# Reading a minibinder interface on an allene oxide cyclase barrel-like protein

The target, an allene oxide cyclase barrel-like domain-containing protein from Pseudonocardiaceae: MTAENSGYATGTVEIVSYQDNRLGPADPSGIELLYTITEFQYTGGMDGRGYHVYIQRVHSDTGPFRVMARVVGSLGGRSGTFVTEGTGTRRPTGPVDVDWHIVEGSGTGELTGATGSGTVTTTDDGVVRYTLSYQLPQGRSTVTSSWGGG

The starting 81-residue minibinder: GEEEARAFLSRYSPELLKKALAFVLRKRRERREGEPIYLDREEARRHVPDEEVPPFFFIAIQFSSPENRRLRRLAVRRFFR

Predicted starting complex, target first:
Amino acid sequence: MTAENSGYATGTVEIVSYQDNRLGPADPSGIELLYTITEFQYTGGMDGRGYHVYIQRVHSDTGPFRVMARVVGSLGGRSGTFVTEGTGTRRPTGPVDVDWHIVEGSGTGELTGATGSGTVTTTDDGVVRYTLSYQLPQGRSTVTSSWGGG
Amino acid sequence: GEEEARAFLSRYSPELLKKALAFVLRKRRERREGEPIYLDREEARRHVPDEEVPPFFFIAIQFSSPENRRLRRLAVRRFFR
């Protein structure tokens, strides 16, 4: 194990696009199912584009949701893609907090083998912030995979 | 509930709220039958100064959501009758 196995990424998210839909008709239970497709631009320790789908179960303006996403870009200066899963609770007109993690086995490129977990939060002024503690279990710290100049 | 909706509407300037609500209502009128409301940040940029885009777009998202009907109805009553 090398000292380069772990990292901590923070930063901000711009919501690039947003689409919110009812899944199926309303019924007498008062429970609504919603799906939300949104695109995020990550800046900071992560730098790239995220493609997200949320599925929400809402009753009286609140309820749990699950999110799955693919992130394309870089994490800690390493390029590739990965998939995340997350959960949270929708609150009426309030900030939304998501607990999320990297799906094990989903990393590609320089992010192969990445794992991690973190949060996404929205502040009252509409700024979205994230955290991600991550690990690369093989510690790819050598230069044996370099192709430049030589 | 209604208390949270009123608190939300008190958090932002009436001008910003009106602009965001108008933006969403126009998107609702213009959508194809059966399609969801689609909100794009670059389009939103045309309606407010750059520094106001984050709160503007956040408000628009809240007004566009199906689960926020009470918020949207209260805002329409307050600003557009």
């Amino acid at each position: 194990m090398t000292a380069e196995n772990s990292g901590y990424a923070t930063g901000t998210v711009e919501i690039v696009s947003y689409q919110d839909n009812r899944l199926g008709p309303a019924d007498p239970s008062g429970i609504e199912l919603l799906y939300t497709i949104t695109e995020f631009q990550y800046t900071g320790g992560m730098d790239g584009r995220g493609y997200h789908v949320y599925i929400q179960r809402v009753h009286s303006d609140t309820g749990p949701f699950r999110v799955m996403a693919r992130v394309v870009g870089s994490l800690g200066g390493r390029s590739g893609t990965f998939v995340t899963e997350g959960t949270g609770t929708r609150r009426p007109t309030g900030p939304v907090d998501v607990d999320w993690h990297i799906v094990e086995g989903s990393g590609t490129g320089e992010l192969t083998g990445a794992t991690g977990s973190g949060t996404v939060t929205t502040t009252d002024d509409g700024v979205v912030r994230y955290t991600l503690s991550y690990q690369l279990p093989q510690g790819r710290s050598t230069v044996t995979s370099s192709w430049g100049g030589g | 509930g209604e208390e949270e909706a009123r608190a939300f509407l008190s958090r932002y300037s009436p001008e910003l709220l009106k602009k965001a609500l108008a933006f969403v209502l126009r998107k609702r009128r213009e959508r194809r039958e059966g399609e969801p409301i689609y909100l794009d940040r670059e389009e939103a940029r045309r309606h407010v100064p750059d520094e106001e885009v984050p709160p503007f777009f956040f408000i628009a998202i809240q007004f566009s959501s199906p689960e926020n009907r009470r918020l949207r109805r209260l805002a329409v009553r307050r600003f557009f009758r």

The target site includes a strand from Glu14 to Arg22, an acidic loop carrying Asp124 and Asp125, and a patch around Arg90 and Thr93. All structures and effects here come from computation, not experiment. Each variant is made from, and compared with, the current lead, initially the starting design.

## The binder's loops and first helix

Suppose someone swaps in Y12E + S65E. Is that an upgrade for predicted binding? No, a downgrade, with no reliable docking. The binder's Tyr12 and Ser65 originally hydrogen-bond to the target's Asp124 backbone and Asp20, respectively. Glutamates may be repelled by these aspartates, though either mutation could be responsible.

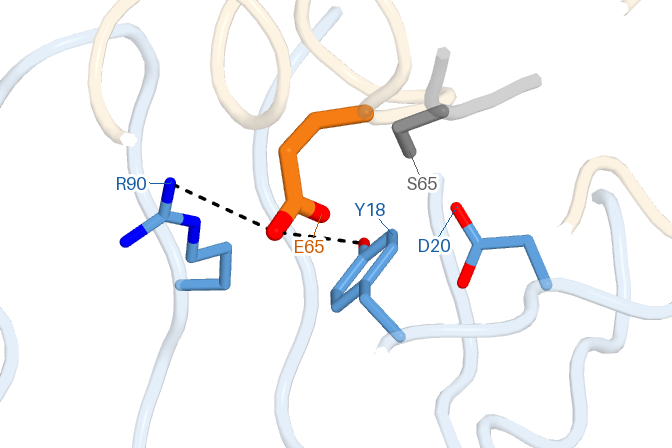
S65E near target Tyr18, Asp20 and Arg90, with the old side chain gray, the new one orange and target residues blue. These views use one predicted model apiece and draw its polar contacts as dashes; the discussion ignores those that don't recur across predictions.

Is S65Y predicted to bind better, worse or the same? About the same. The binder's serine hydrogen bond to target Asp20 gives way to tyrosine packing against Asp20 and Arg90, apparently an even trade.

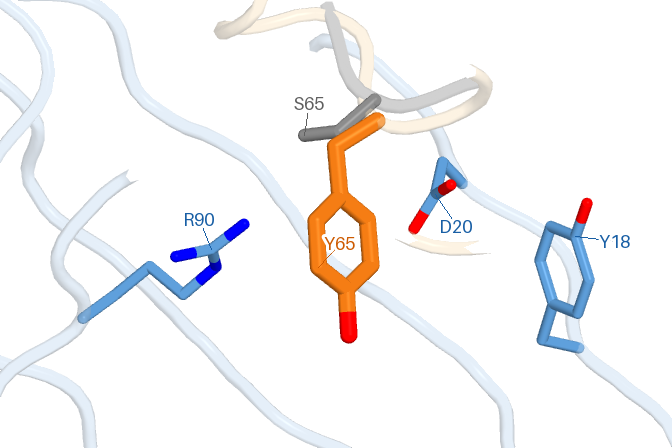
S65Y with target Tyr18, Asp20 and Arg90.

If we introduce E4R + F8Y, does predicted binding go down? No, it holds roughly steady. In the binder's first helix, Arg4 loses the backbone hydrogen bond to target Thr93 and only grazes Pro92 and Thr93. Tyr8 preserves phenylalanine's aromatic contact with Thr93.

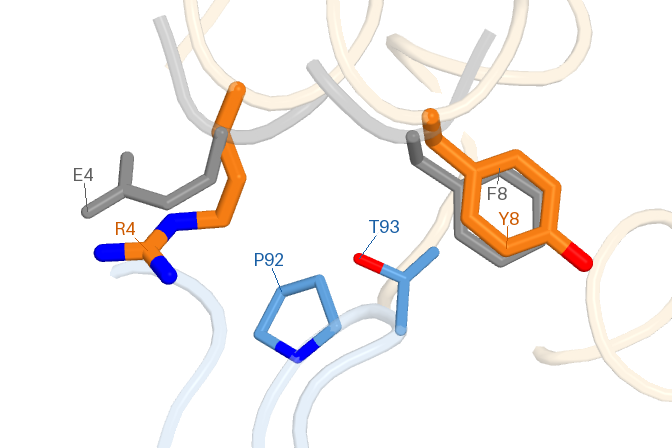
E4R + F8Y with target Pro92 and Thr93.

## Helix 4, helix 1 and the central loop

Does D50E + P55R retain, exceed or fall short of the lead's predicted binding? It exceeds it and becomes the current lead. In binder helix 4, position 50 makes no lasting contact either way, but Arg55 rests against target Asp125, which proline hardly reached. Binder Ser65 also gains a hydrogen bond to target Arg90. Positive charge plausibly suits the acidic loop, though neither mutation is tested alone.

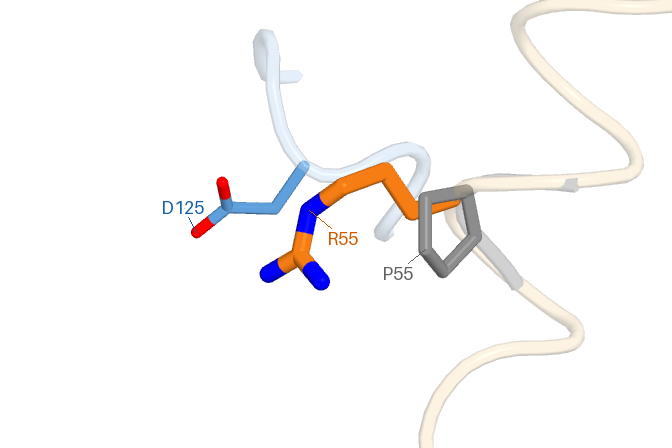
P55R with target Asp125.

Would E4I + P36D be an upgrade in the model? No, a downgrade. Binder Ile4 leans on target Thr93 more than glutamate did, while loop residue Asp36 contacts target Gln19 and Asn21 as proline did. Losing proline's rigidity may matter, but the contacts do not explain the decline.

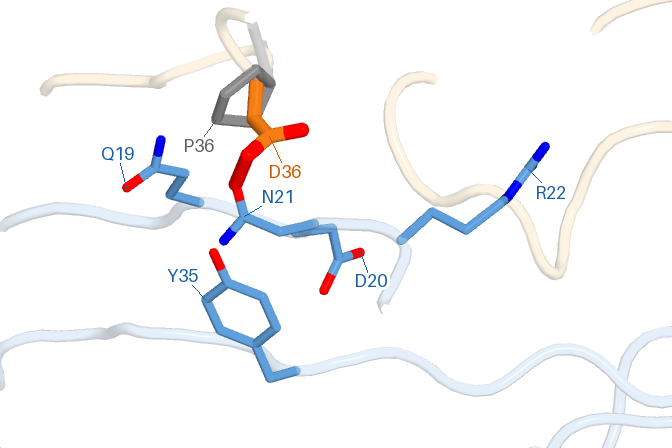
P36D with target Gln19, Asp20, Asn21, Arg22 and Tyr35.

Is predicted binding better, worse or the same with P54R? Better, so it is carried forward. Binder Pro54 only skims target Asp125 and Gly126, whereas arginine lies against Gly126 and Val127. Binder Phe58 gains contact with target Asp125, although Ser65 loses its bond to target Arg90. Arginine's reach and charge probably both suit this loop.

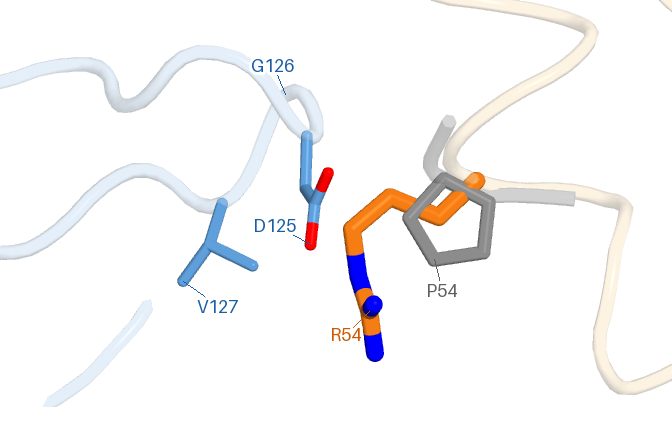
P54R with target Asp125, Gly126 and Val127.

Does F57M lower predicted binding? Yes, it drops. Binder Phe57, in helix 4, sits against target Ile15, which methionine scarcely reaches. Binder Asn68 also loses contact with target Pro92. A flexible chain seems a poor substitute for the broad ring.

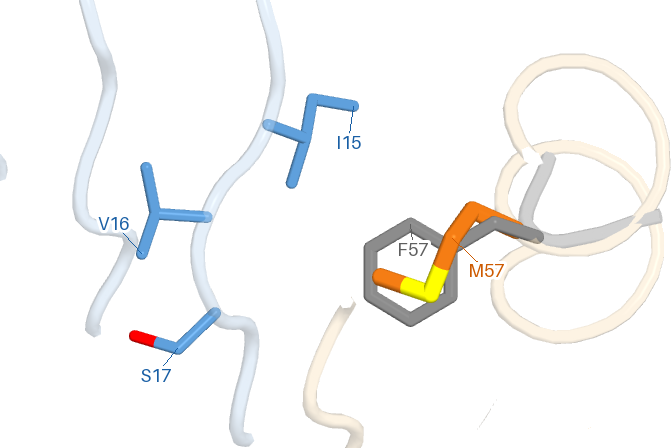
F57M with target Ile15, Val16 and Ser17.

Does E4T retain the lead's predicted binding? It falls far short. Both residues at binder position 4 merely brush target Thr93, yet the binder shifts, and its Leu39, Arg41 and Arg55 lose interactions with target Tyr18, Glu14 and Asp125, respectively. Beta-branched threonine may unsettle the first helix, which would also fit the decline with isoleucine here, but local contacts offer no explanation.

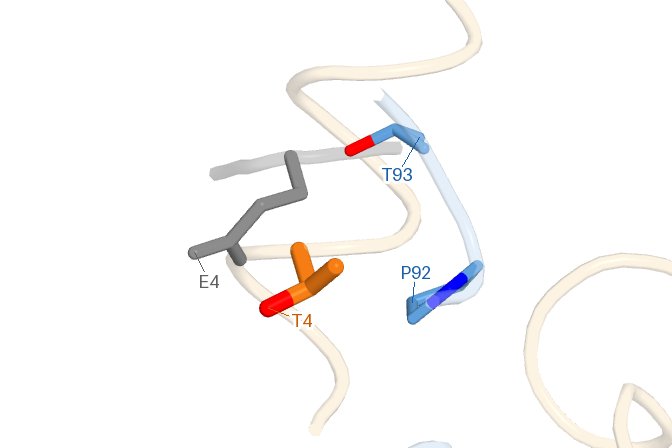
E4T with target Pro92 and Thr93.

Suppose E4N goes in instead. Is that a predicted upgrade? No, more of a wash. Binder Asn4 stays marginal, near target Pro92 and Thr93. Binder Arg41 loses contact with target Glu14, and Ser65 its hydrogen bond to target Tyr18, at little apparent cost.

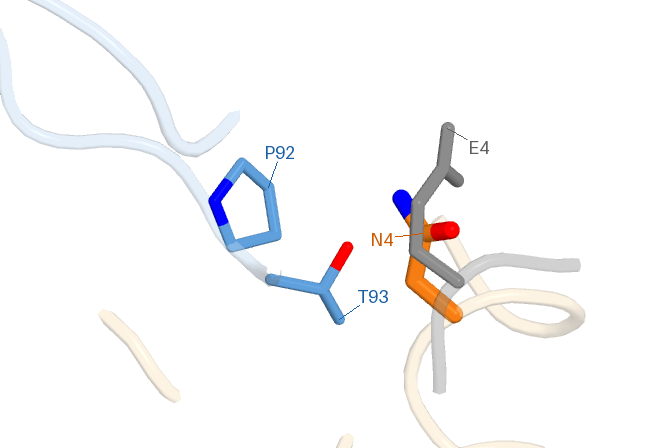
E4N with target Pro92 and Thr93.

## The strand-pairing loop and its supports

Is F8E + L39M expected to bind better, worse or the same? Far worse, with no dependable binding arrangement. In the lead, binder Phe8 covers target Thr93, while Leu39 contacts target Tyr18 and pairs with its backbone. Either replacing the ring with a charge or loosening the leucine's fit could be responsible.

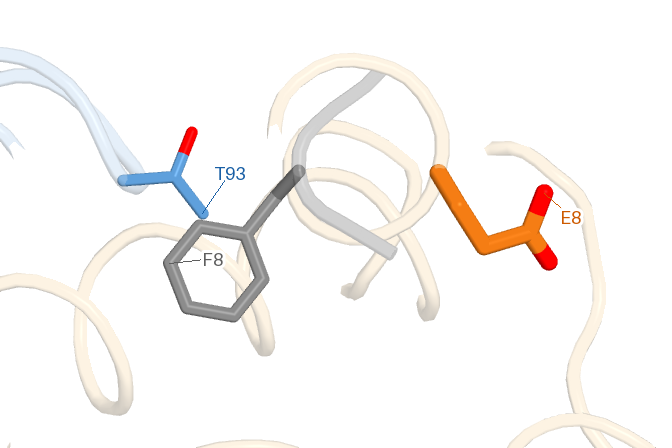
F8E, laid onto the lead's pose, with target Thr93.

If we introduce L39Y + D40E, does predicted binding go down? Yes, steeply, and the model cannot place the binder with confidence. Binder Asp40 has only a glancing contact with target Val16, so suspicion falls on Leu39 and its pairing with target Tyr18. Both variants replacing this leucine fare badly, but each carries another mutation.

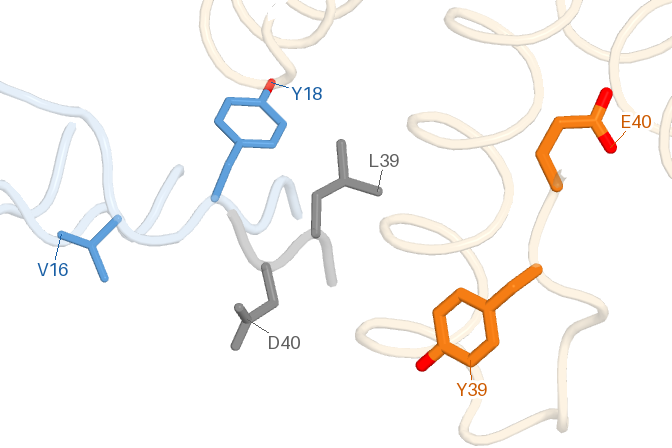
L39Y + D40E, laid onto the lead's pose, with target Val16 and Tyr18.

Does Y38V + R54I retain, exceed or fall short of the lead's predicted binding? It falls far short, again without a trustworthy pose. The variant removes binder Tyr38 from target Ser17 and binder Arg54 from target Gly126 and Val127. Shorter, branched side chains may not span these gaps, though their effects cannot be separated.

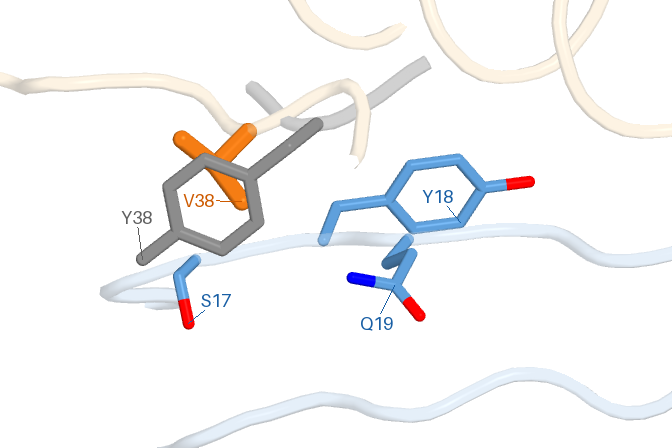
Y38V, laid onto the lead's pose, with target Ser17, Tyr18 and Gln19.

## Around helices 4 and 5

Would swapping in P66L be an upgrade for predicted binding? Yes, and it becomes the current lead. In the binder loop between these helices, leucine keeps proline's contacts with target Asp20 and Leu34 and extends to Asn21 and Arg22. Its backbone also hydrogen-bonds to Asp20, plausibly through the amide hydrogen that proline lacks. Binder Phe57 gains contact with target Val16.

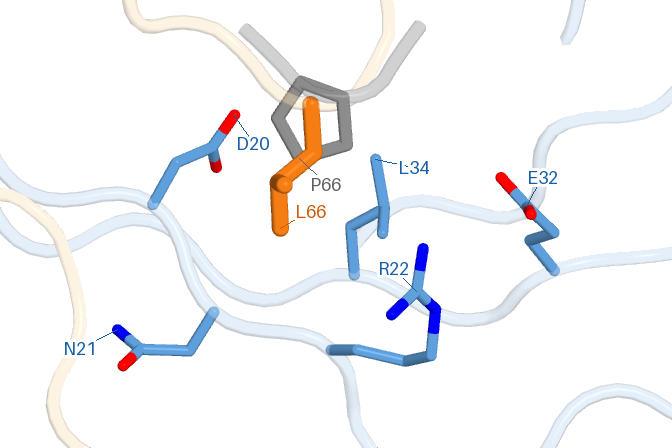
P66L with target Asp20, Asn21, Arg22, Glu32 and Leu34.

Is Q62M better, worse or the same in the model? Far worse. Binder Gln62 grazes target Thr93, and methionine does little more, also brushing Arg90. Farther away, binder Pro36 and Tyr38 lose contacts with target Gln19, Pro36 leaves Asn21, and binder Gly34, Ile37 and Leu39 form new contacts along that strand. The rearranged loop may be less favorable, but why it changes is unclear.

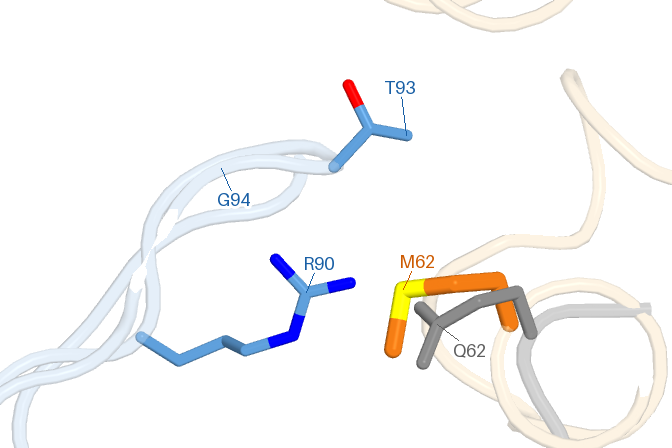
Q62M with target Arg90, Thr93 and Gly94.

Does predicted binding go down with F57I? Yes, sharply. Binder Phe57 lies across target Ile15 and Val16, whereas isoleucine keeps no stable contact. The binder shifts, its Tyr38 leaving target Gln19 and its Arg41 leaving Glu14. Together with the methionine result, this suggests hydrophobicity alone cannot replace the ring.

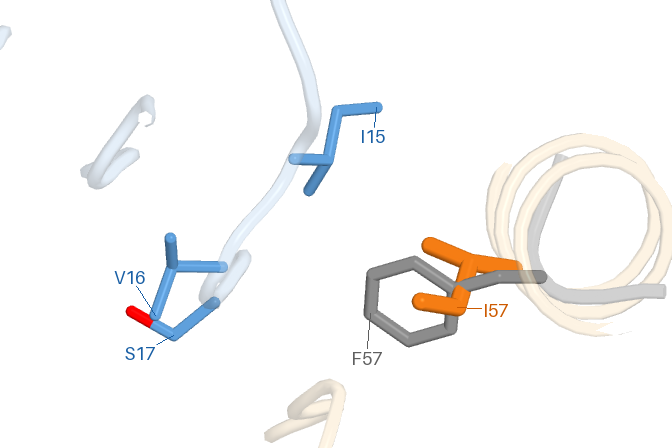
F57I with target Ile15, Val16 and Ser17.

Does F8H + R70L retain the lead's predicted binding? It falls short. Binder His8 still meets target Thr93, and position 70 has no persistent contact in either model. Gains elsewhere include a salt bridge from binder Arg11 to target Asp124, but binder Ser65 loses its bond to target Asp20 and Leu66 leaves Arg22. The contacts single out neither mutation.

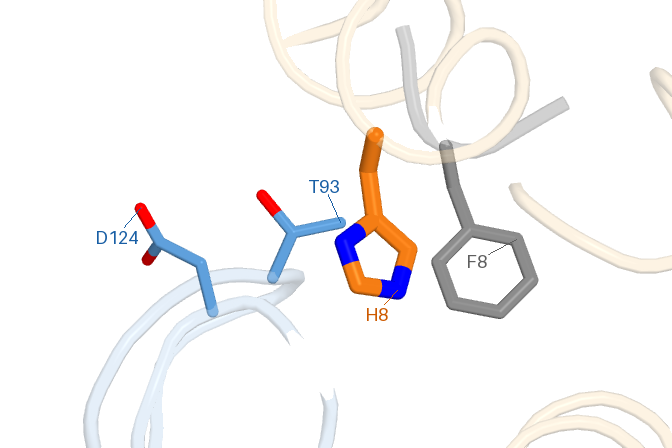
F8H with target Thr93 and Asp124.

## Charged positions

Suppose someone swaps in Y12K + E67A. Is that a predicted upgrade? Yes, and both mutations are kept. Binder Tyr12 now only skirts target Asp125, whereas lysine forms a salt bridge with Asp124 and hydrogen-bonds to its backbone. Binder Ala67 gives up glutamate's salt bridge to target Arg90 but nestles against Val58 and Arg90. Binder Arg11 and Arg54 gain salt bridges to target Asp124 and Asp125, respectively. Charge matching probably helps, though the credit cannot be divided.

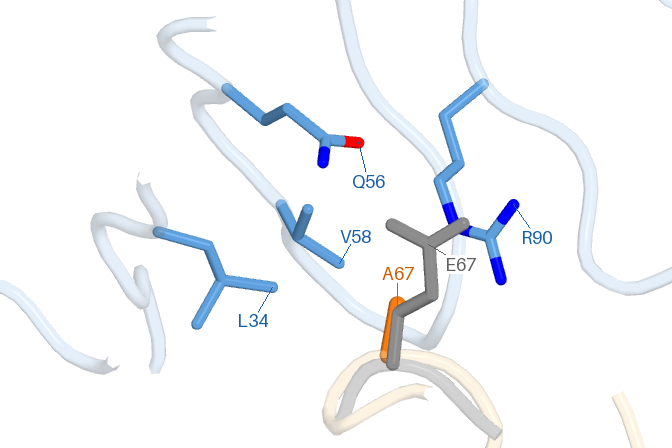
E67A with target Leu34, Gln56, Val58 and Arg90.

Is R54P + R70N predicted to be better, worse or the same? Far worse. Binder Pro54 keeps contact with target Val127 but loses arginine's packing on Gly126 and its salt bridge and hydrogen bond to Asp125. Binder Asn70 loses the salt bridge that arginine makes to target Asp61 in this lead. Binder Arg11 and Lys12 also release target Asp124. The earlier gain from P54R alone suggests its reversal contributes.

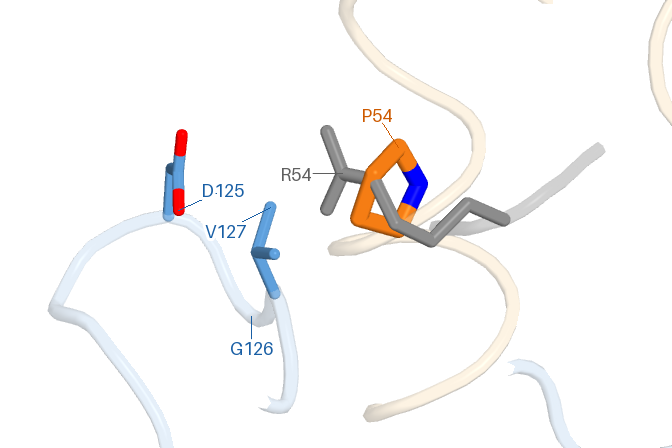
R54P with target Asp125, Gly126 and Val127.

If we introduce R41E, does predicted binding go down? No, it holds about steady, and the lead stands. In binder helix 3, Glu41 loses the hydrogen bond to target Ile15's backbone and puts like charge near Glu14. However, it keeps the packing on Glu14 and Val16 and the backbone pairing with Val16. A new salt bridge from binder Arg45 to target Glu14 may compensate.

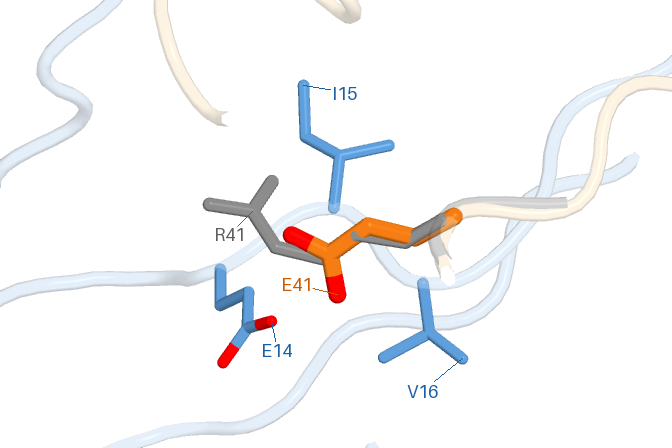
R41E with target Glu14, Ile15 and Val16.

## What this target wants from a binder

The best design carries Y12K, D50E, P54R, P55R, P66L and E67A. It has a confidently modelled interface and is predicted to bind far better than the start.

Its sequence: GEEEARAFLSRKSPELLKKALAFVLRKRRERREGEPIYLDREEARRHVPEEEVRRFFFIAIQFSSLANRRLRRLAVRRFFR

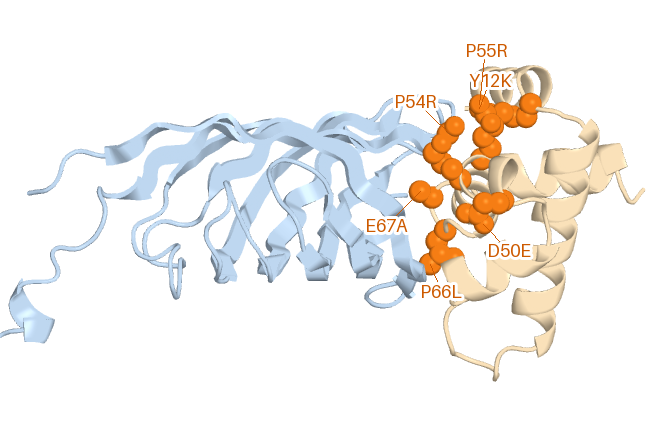
The final complex, with the target pale blue, the binder pale orange and side chains that differ from the start as orange spheres.

The predictions favor positive binder residues facing the target's Asp124 and Asp125, notably Arg54, along with Arg11 and Lys12. Along the target's strand, they favor binder Phe57 over Ile15 and Val16, and backbone pairing from binder positions 39 and 41. Binder Leu39 and Tyr38 look worth preserving, although the evidence comes from paired mutations.

Binder position 66 prefers leucine to proline near target Asp20 and Leu34, and alanine is accommodated at 67. Position 8 appears to suit phenylalanine or tyrosine against target Thr93. Position 65 tolerates tyrosine, and 41 even a charge reversal.

The models argue against non-aromatic replacements at binder position 57 and, less certainly, glutamate at 8, 12 or 65. They also disfavor threonine at 4 and methionine at 62, so even positions that hardly contact the target need care.